Biochemist: The target is a DUF2190 family protein from Alphaproteobacteria: MKNYIHEGRAVTVTAPATVVSGQGVLVGDLFGVALRDAASGSPVDIETEGVFTLPKVSGTAINEGVRVFWDNAAGNVTTTATSNRCIGWAVGPGNYASGATTLMVKLGGPNAVAA

The starting antibody Fv, with heavy (HC) and light (LC) chains each numbered sequentially, is: VH: QVQLQESGPGLVAPSQSLSITCTVSGFSLSSEDVNWVRQPPGKGLEWLGMIDSDDDKEYNSALKSRLSISKDNSKSQVFLKMNSLHTDDTARYYCARAKNGYMEYWGQGTTVTVSS VL: DIVLTQSPASLSASVGETVTITCRASGNILNMLAWYQQKQGKSPQLLVYYARTLYDGVPSRFSGSGSGTQYSLKINSLQPDDFGSYYCQHYFGGYTFGGGTKLEIK

Predicted complex (target, then binder):
Amino acid sequence: MKNYIHEGRAVTVTAPATVVSGQGVLVGDLFGVALRDAASGSPVDIETEGVFTLPKVSGTAINEGVRVFWDNAAGNVTTTATSNRCIGWAVGPGNYASGATTLMVKLGGPNAVAA
Amino acid sequence: QVQLQESGPGLVAPSQSLSITCTVSGFSLSSEDVNWVRQPPGKGLEWLGMIDSDDDKEYNSALKSRLSISKDNSKSQVFLKMNSLHTDDTARYYCARAKNGYMEYWGQGTTVTVSS
Amino acid sequence: DIVLTQSPASLSASVGETVTITCRASGNILNMLAWYQQKQGKSPQLLVYYARTLYDGVPSRFSGSGSGTQYSLKINSLQPDDFGSYYCQHYFGGYTFGGGTKLEIK
């Protein structure tokens, strides 16, 4: 197959800022988790599938199974769709209290874009 | 202005209970998290626990059996109770407002001495 | 539970020197680390959060760095007002302070 490049679970992007391994990274509408540290403007591989622990917005309880969004300005996961990229679902077991600082997210396709 | 102020008993006998009140102003307890931190004389900071905007609580696992945190949103007060006091519980006790887990605003602290 | 190990426990330095304080976590904390300054007889004050972000009003001679399990606070060109104790604290799913570093003038 002459036009096949690779599986696409992980993809190489231009780091939009200095990033660290495990950090959520947004490039345009594409979200993934950085596989290593990279300087701004350098290539970095991001994982676009799987379950990751990510920073959680303060003050909002997030229940298991709900759709979640990446607030790129805050660098955390929220349930507010407006201006934020849908990145997948909160996964448990269990729910995340309003004061929880992290949550597990199953990364899904980038299906919904907030207005 | 965001302010937190601790009020406690000062001196308490061993085996008794400690109650400290954190009175807050400049923000609502229904929208922000409050943490408790203590510092024994000449020693470091020790996180005790927190209560979030929805009344959910977390405690330091080593102290959990002796701690209780509660709040009254209408009075803008957060309460720390610690049972079965030891002299090792002598410390300055702080309340602090956290943002996403880091503590932006701290009270002055109140010193509690546990002594016979 | 994640444990934070600060080093050194104490440090003597002169005004104008540059110092570095380290904080090692027993597991990856994804940069969810804060640094606090506590001056003698005062409450702690936030310096840095999310490992590298300076809190508003903190002088730029303070900087945080590191990732994963290894973190540092650097203070360039020490001022007389910088002497006191420094604490790291993680907030990755739980809360723990490091043991502290006392910075003394010498």

Structural biologist: All structures and binding effects here are computed predictions, not laboratory measurements.

Biochemist: Any binding benefit from HC G101S/LC L30F?

Structural biologist: None. It's a large predicted liability. Originally, HC Gly101 in CDR-H3 grazes target Thr101, and LC Leu30 in CDR-L1 packs against target Gly22. The variant has no reliable placement. Both substitutions add bulk, so either might crowd the interface.

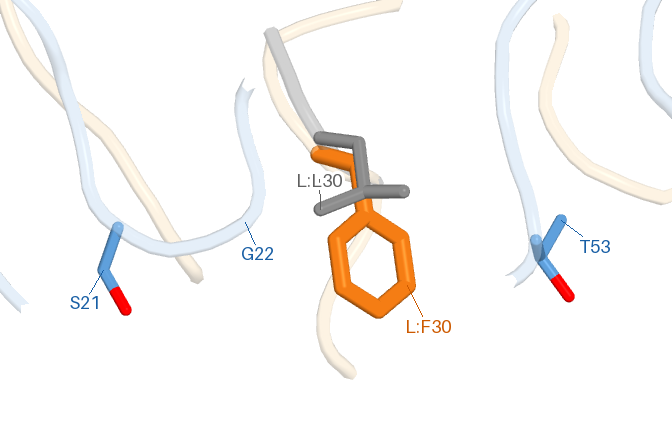
LC L30F, overlaid on the earlier pose near target Gly22, with the old side chain gray, the new orange and target residues blue. Here and below, any dashes link polar atoms that lie close in one sampled model; some don't hold up in repeat predictions, and the text doesn't count them.

Biochemist: Suppose LC Y50A/F92D were introduced. What would happen to binding?

Structural biologist: It would probably weaken sharply, and no convincing complex emerges. LC Tyr50 in CDR-L2 brushes target Gln23 and Pro55, while LC Phe92 in CDR-L3 rests on target Thr53 and Thr102. Both rings disappear, and burying aspartate against threonine methyl groups could be costly.

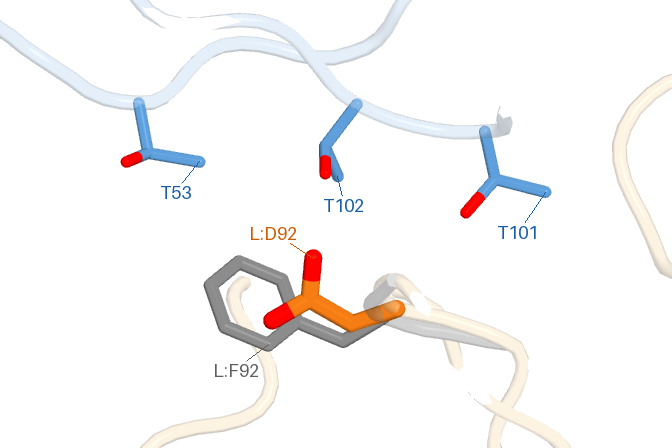
LC F92D, overlaid on the earlier pose near target Thr53 and Thr102.

Biochemist: Is the binder worse after LC L30A/R52Y than the running best?

Structural biologist: Yes, it's predicted to bind far worse, with an uncertain pose. Alanine may be too short to replace LC Leu30 against target Gly22, but LC Arg52 in CDR-L2, which skims target Val20, changes too.

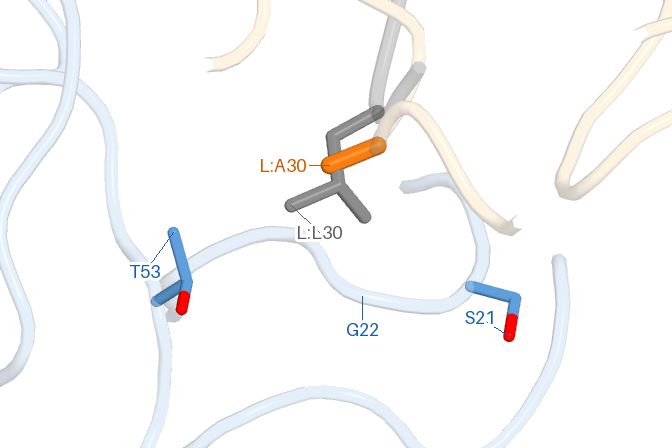
LC L30A near target Ser21, Gly22 and Thr53.

Biochemist: Which better describes HC D54N/D56I: a stronger binder or a weaker one?

Structural biologist: A much weaker one, computationally. These CDR-H2 aspartates lie against target Ser98 and Ala97, respectively. Removing both charges may unsettle this polar loop, but without a dependable pose that's conjecture.

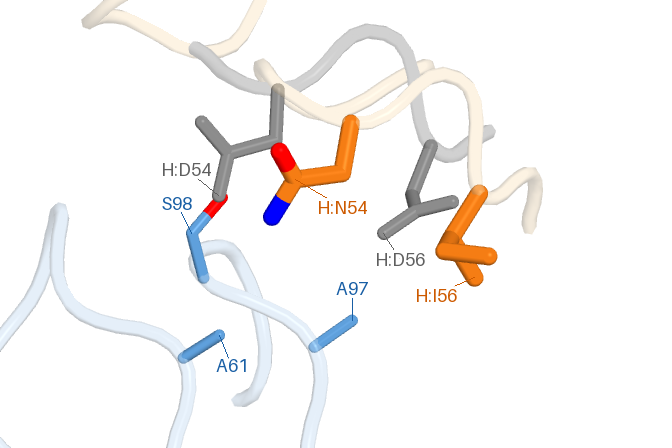
HC D54N/D56I near target Ala97 and Ser98.

Biochemist: Does binding gain from HC D56S/LC L30I?

Structural biologist: Yes, there's a predicted benefit, making this the running best. HC Ser56 largely gives up the contact with target Ala97, while LC Ile30 keeps target Gly22 and adds Leu54 and Pro55. Its branching may suit that nonpolar patch, though either substitution could contribute.

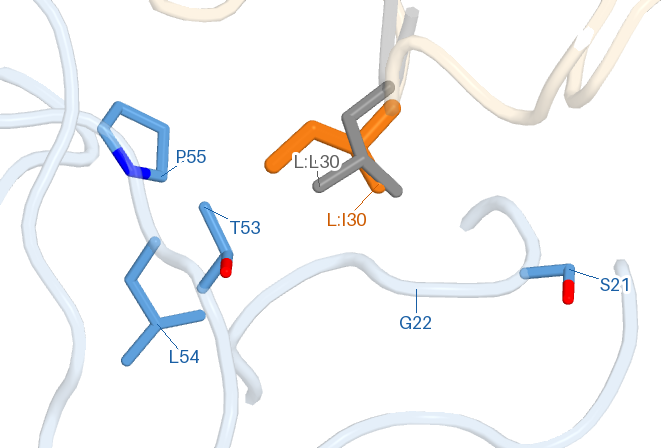
LC L30I near target Gly22, Leu54 and Pro55.

Biochemist: What would HC D33P/LC Y91A do to binding?

Structural biologist: It would probably weaken greatly. HC Asp33 in CDR-H1 grazes target Ser58 and Gly99; proline packs against Gly99. LC Ala91 keeps tyrosine's backbone hydrogen bond to target Thr101 and adds packing. However, HC Asp52 and Asp54 lose contacts with target Ser98, perhaps because proline disturbs neighboring CDR-H2.

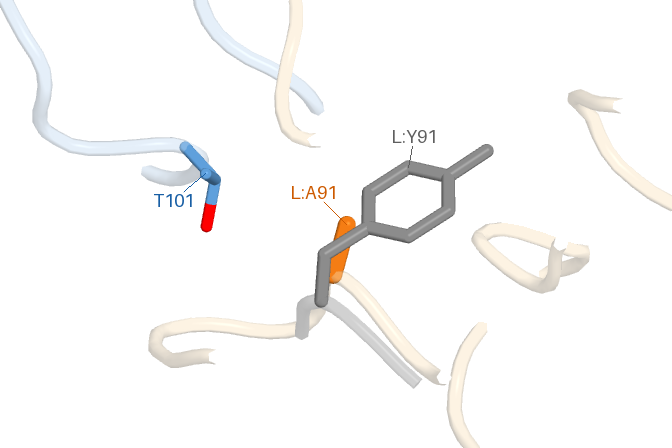
LC Y91A beside target Thr101.

Biochemist: Is HC G101S/LC Y50V worse than the running best?

Structural biologist: Yes, far worse in the prediction, with no trustworthy pose. LC Tyr50 has no steady target contact to lose. HC Gly101, beside target Thr101, may need glycine's small size or flexibility, although serine never appears alone.

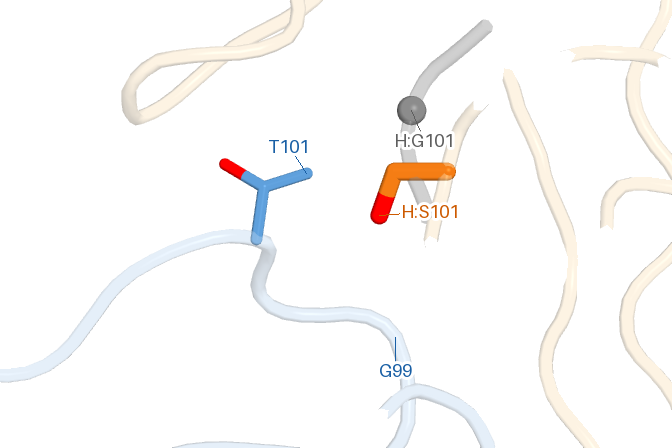
HC G101S near target Gly99 and Thr101.

Biochemist: Is HC S53A/LC F92L a stronger binder or a weaker one?

Structural biologist: A much weaker one, as modelled. HC Ala53 lacks the hydroxyl that hydrogen-bonds to target Ser98, and LC Leu92 keeps target Thr102 but loses Thr53. Packing by HC Asp54 and LC Ile30 also recedes, suggesting both chains loosen.

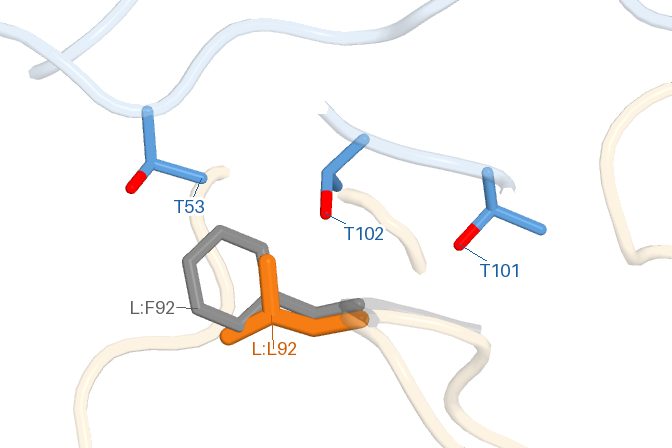
LC F92L near target Thr53 and Thr102.

Biochemist: Any benefit from LC I30L/G93D?

Structural biologist: None. It's a predicted liability. LC Leu30 keeps target Gly22 but loses Leu54 and Pro55. LC Gly93's backbone hydrogen bond to target Thr101 disappears, with aspartate only skimming Thr101 and Thr102. Glycine may permit the turn that bond needs.

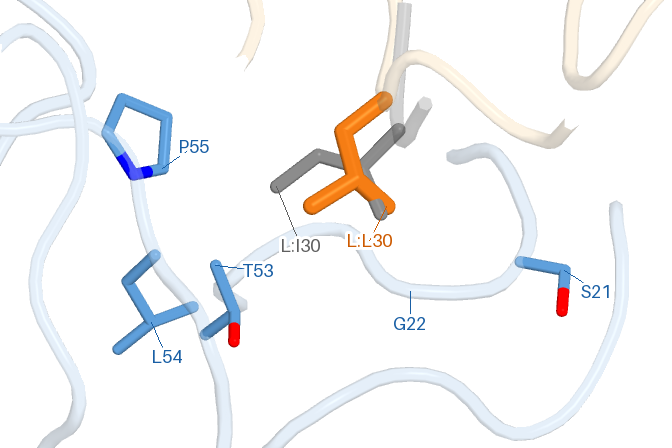
LC I30L near target Gly22, Leu54 and Pro55.

Biochemist: Suppose HC S56I/LC F92H were introduced. How would binding respond?

Structural biologist: It would likely weaken a great deal. HC Ile56 packs more closely on target Ala97, but HC Asp54 loses target Ser98. LC His92 holds target Thr102 without Thr53, so a smaller, more polar ring may not span both.

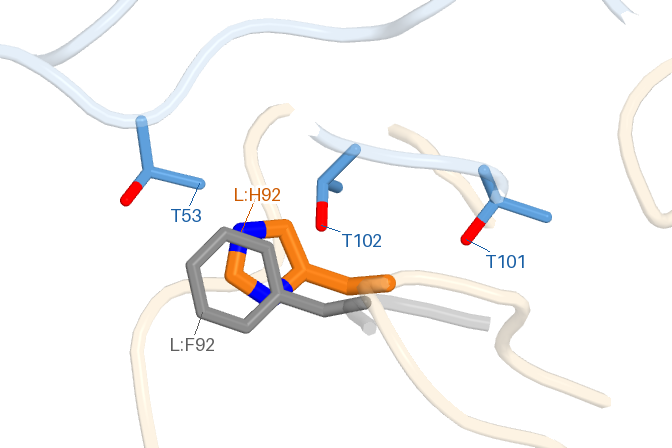
LC F92H near target Thr53 and Thr102.

Biochemist: Does LC I30N/Y95S leave a worse binder than the running best?

Structural biologist: Yes, a far worse one is predicted, and its placement is unresolved. Polar asparagine seems ill suited to LC Ile30's patch of target Gly22, Leu54 and Pro55. The step also removes LC Tyr95's ring, which brushes target Gly99 and Thr101.

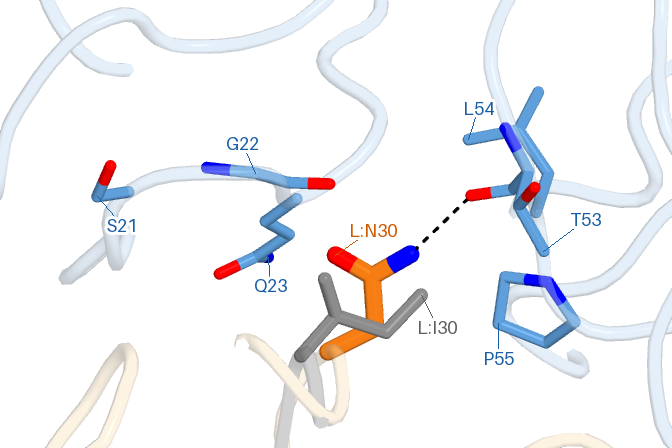
LC I30N near target Gly22, Leu54 and Pro55.

Biochemist: Stronger or weaker with LC I30L/Y91A?

Structural biologist: Weaker, by prediction. LC Ala91 preserves the backbone bond to target Thr101, but LC Leu30 again misses target Leu54 and Pro55, and LC Asn31 loses target Val20. That recurring loss suggests isoleucine's shape matters.

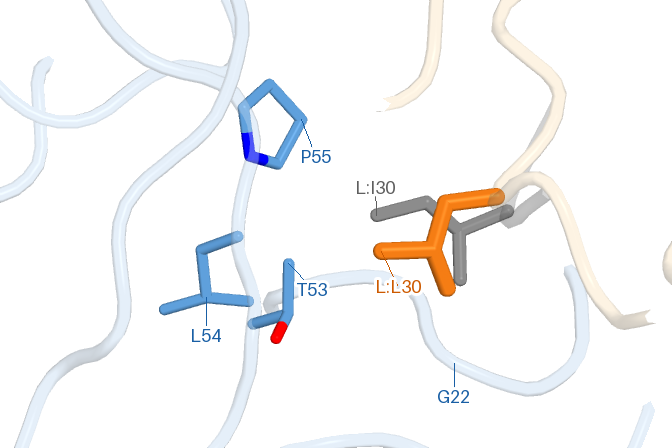
LC I30L near target Gly22, Leu54 and Pro55.

Biochemist: Any binding benefit from LC R52E/F92Y?

Structural biologist: No predicted benefit, no harm, so the running best stays. LC Glu52 gives up arginine's faint touch on target Val20. LC Tyr92 retains target Thr53 and Thr102, suggesting a six-membered aromatic ring fits. HC Asn100 gains a backbone bond to target Ser58, and LC Tyr95 packs against target Thr101, without net advantage.

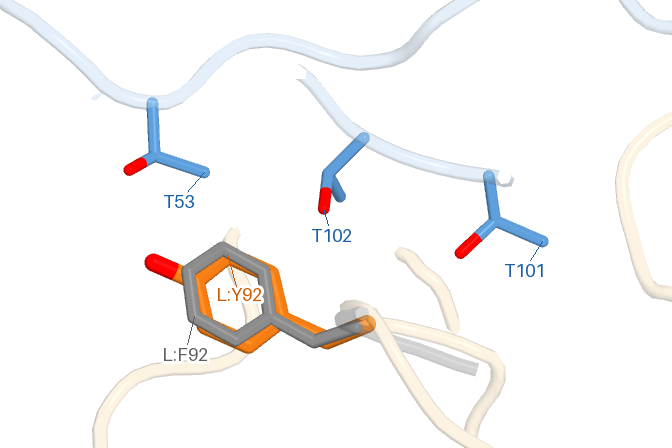
LC F92Y near target Thr53 and Thr102.

Biochemist: What would happen with HC D33N/S56D?

Structural biologist: Binding would probably weaken. Yet HC Asn33 turns a glancing contact into a hydrogen bond with target Ser58, HC Asp56 regains packing on target Ala97, and LC Tyr95 settles against target Thr101. The contacts don't explain this result.

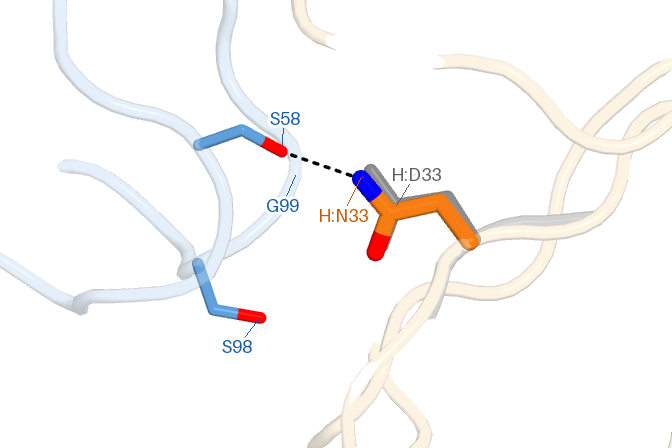
HC D33N near target Ser58 and Gly99.

Biochemist: Is the binder worse after HC Y102R/LC Y91A?

Structural biologist: No, it's predicted to bind better and becomes the running best. Neither tyrosine nor arginine at HC 102 in CDR-H3 steadily touches the target. LC Ala91 keeps its backbone bond to target Thr101 and adds packing. LC Gly94 now bonds to that threonine, LC Tyr95 packs against it, and HC Asn100 gains a backbone bond to target Ser58. Alanine may let CDR-L3 settle closer, but it loses with other partners, so the credit belongs to the pair.

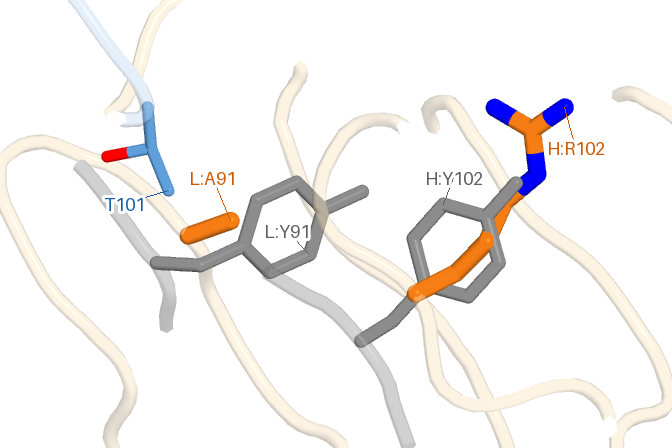
LC Y91A/HC Y102R, shown with target Thr101.

Biochemist: Which describes HC D52M/S53T: stronger or weaker?

Structural biologist: Weaker, in the model. HC Asp52 hydrogen-bonds to target Ser98 and the backbone of Ser98 and Gly99; methionine only packs against Ala97 and Gly99. HC Thr53 keeps its bond to Ser98, while HC Asn100 loses one to target Ser58. The missing carboxylate is the likeliest cause.

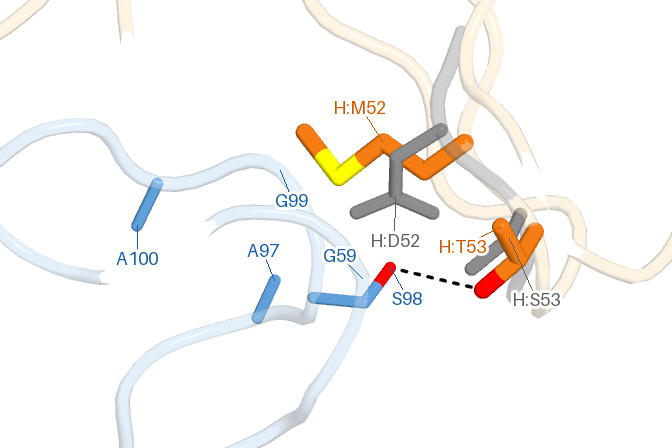
HC D52M/S53T near target Ala97, Ser98 and Gly99.

Biochemist: Does LC N28V/R52W benefit binding?

Structural biologist: Yes, a predicted benefit, and it's carried forward. LC 28 in CDR-L1 has no steady contact before or after. Where LC Arg52 skims target Thr18 and Val20, tryptophan covers Thr18, Val19 and Val20, plausibly burying nonpolar surface, though its effect isn't isolated. LC Asn31 shifts from target Val20 to Gln23, and framework LC Gly68 bonds to target Asp37. LC Ile30 loses target Leu54, and LC Ser67 loses Val20.

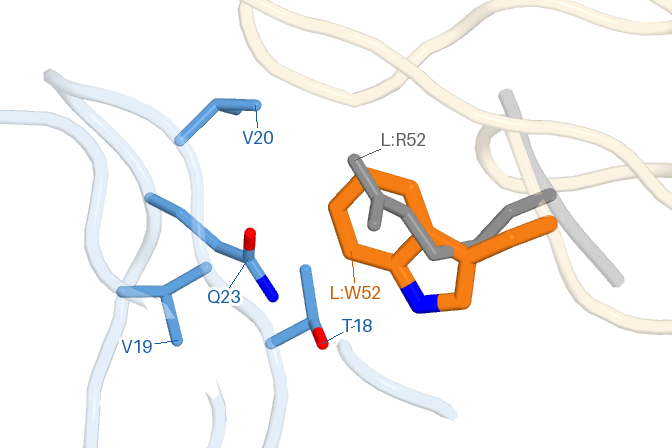
LC R52W near target Thr18, Val19 and Val20.

Biochemist: Suppose LC F92H/Y95N were introduced. What then?

Structural biologist: Binding would probably fall steeply, and no credible pose remains. LC Phe92 covers target Thr53 and Thr102, and LC Tyr95 covers target Thr101. Smaller, more polar replacements may strip away that packing.

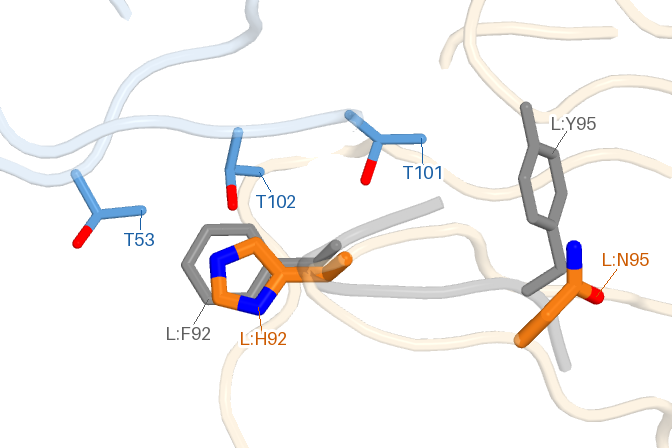
LC F92H/Y95N near target Thr53, Thr101 and Thr102.

Biochemist: Which design is best overall?

Structural biologist: The one with HC D56S/Y102R and LC N28V/L30I/R52W/Y91A. It has a confidently modelled interface and is predicted to bind far better than the start: VH: QVQLQESGPGLVAPSQSLSITCTVSGFSLSSEDVNWVRQPPGKGLEWLGMIDSDDSKEYNSALKSRLSISKDNSKSQVFLKMNSLHTDDTARYYCARAKNGRMEYWGQGTTVTVSS VL: DIVLTQSPASLSASVGETVTITCRASGVIINMLAWYQQKQGKSPQLLVYYAWTLYDGVPSRFSGSGSGTQYSLKINSLQPDDFGSYYCQHAFGGYTFGGGTKLEIK

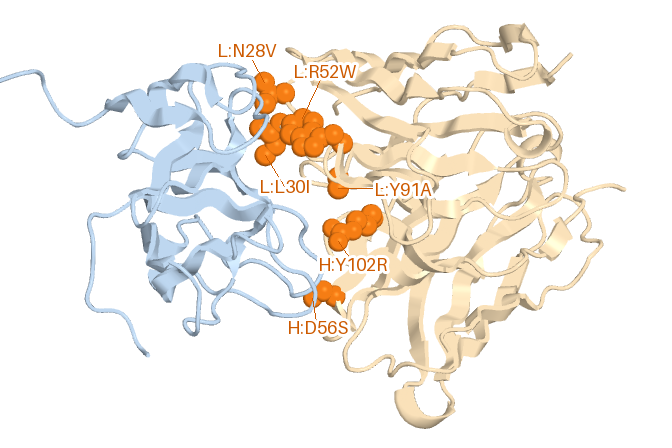
The final complex, with the target pale blue, the binder pale orange and side chains differing from the start as orange spheres.

Biochemist: What does this target want from a binder?

Structural biologist: With the caveat that substitutions come in pairs, the predictions favor hydrogen-bonding side chains on the heavy chain: HC Asp52 and Ser53 for the target's Ser98–Gly99 loop, and HC Asn100 for target Ser58 and Asn76.

On the light chain they favor nonpolar packing: LC Ile30 on target Gly22 and Pro55, LC Met32 on Pro55, Thr101 and Thr102, LC Trp52 across Thr18 to Val20, and phenylalanine or tyrosine at LC 92 spanning Thr53 and Thr102. Target Thr101 takes backbone bonds from LC Ala91, Gly93 and Gly94, with LC Tyr95 alongside.

They argue against shrinking LC 92 or 95, replacing LC Ile30, adding side chains at HC Gly101 or LC Gly93, putting proline at HC 33, and trading CDR-H2's hydrogen bonds for hydrophobic contact.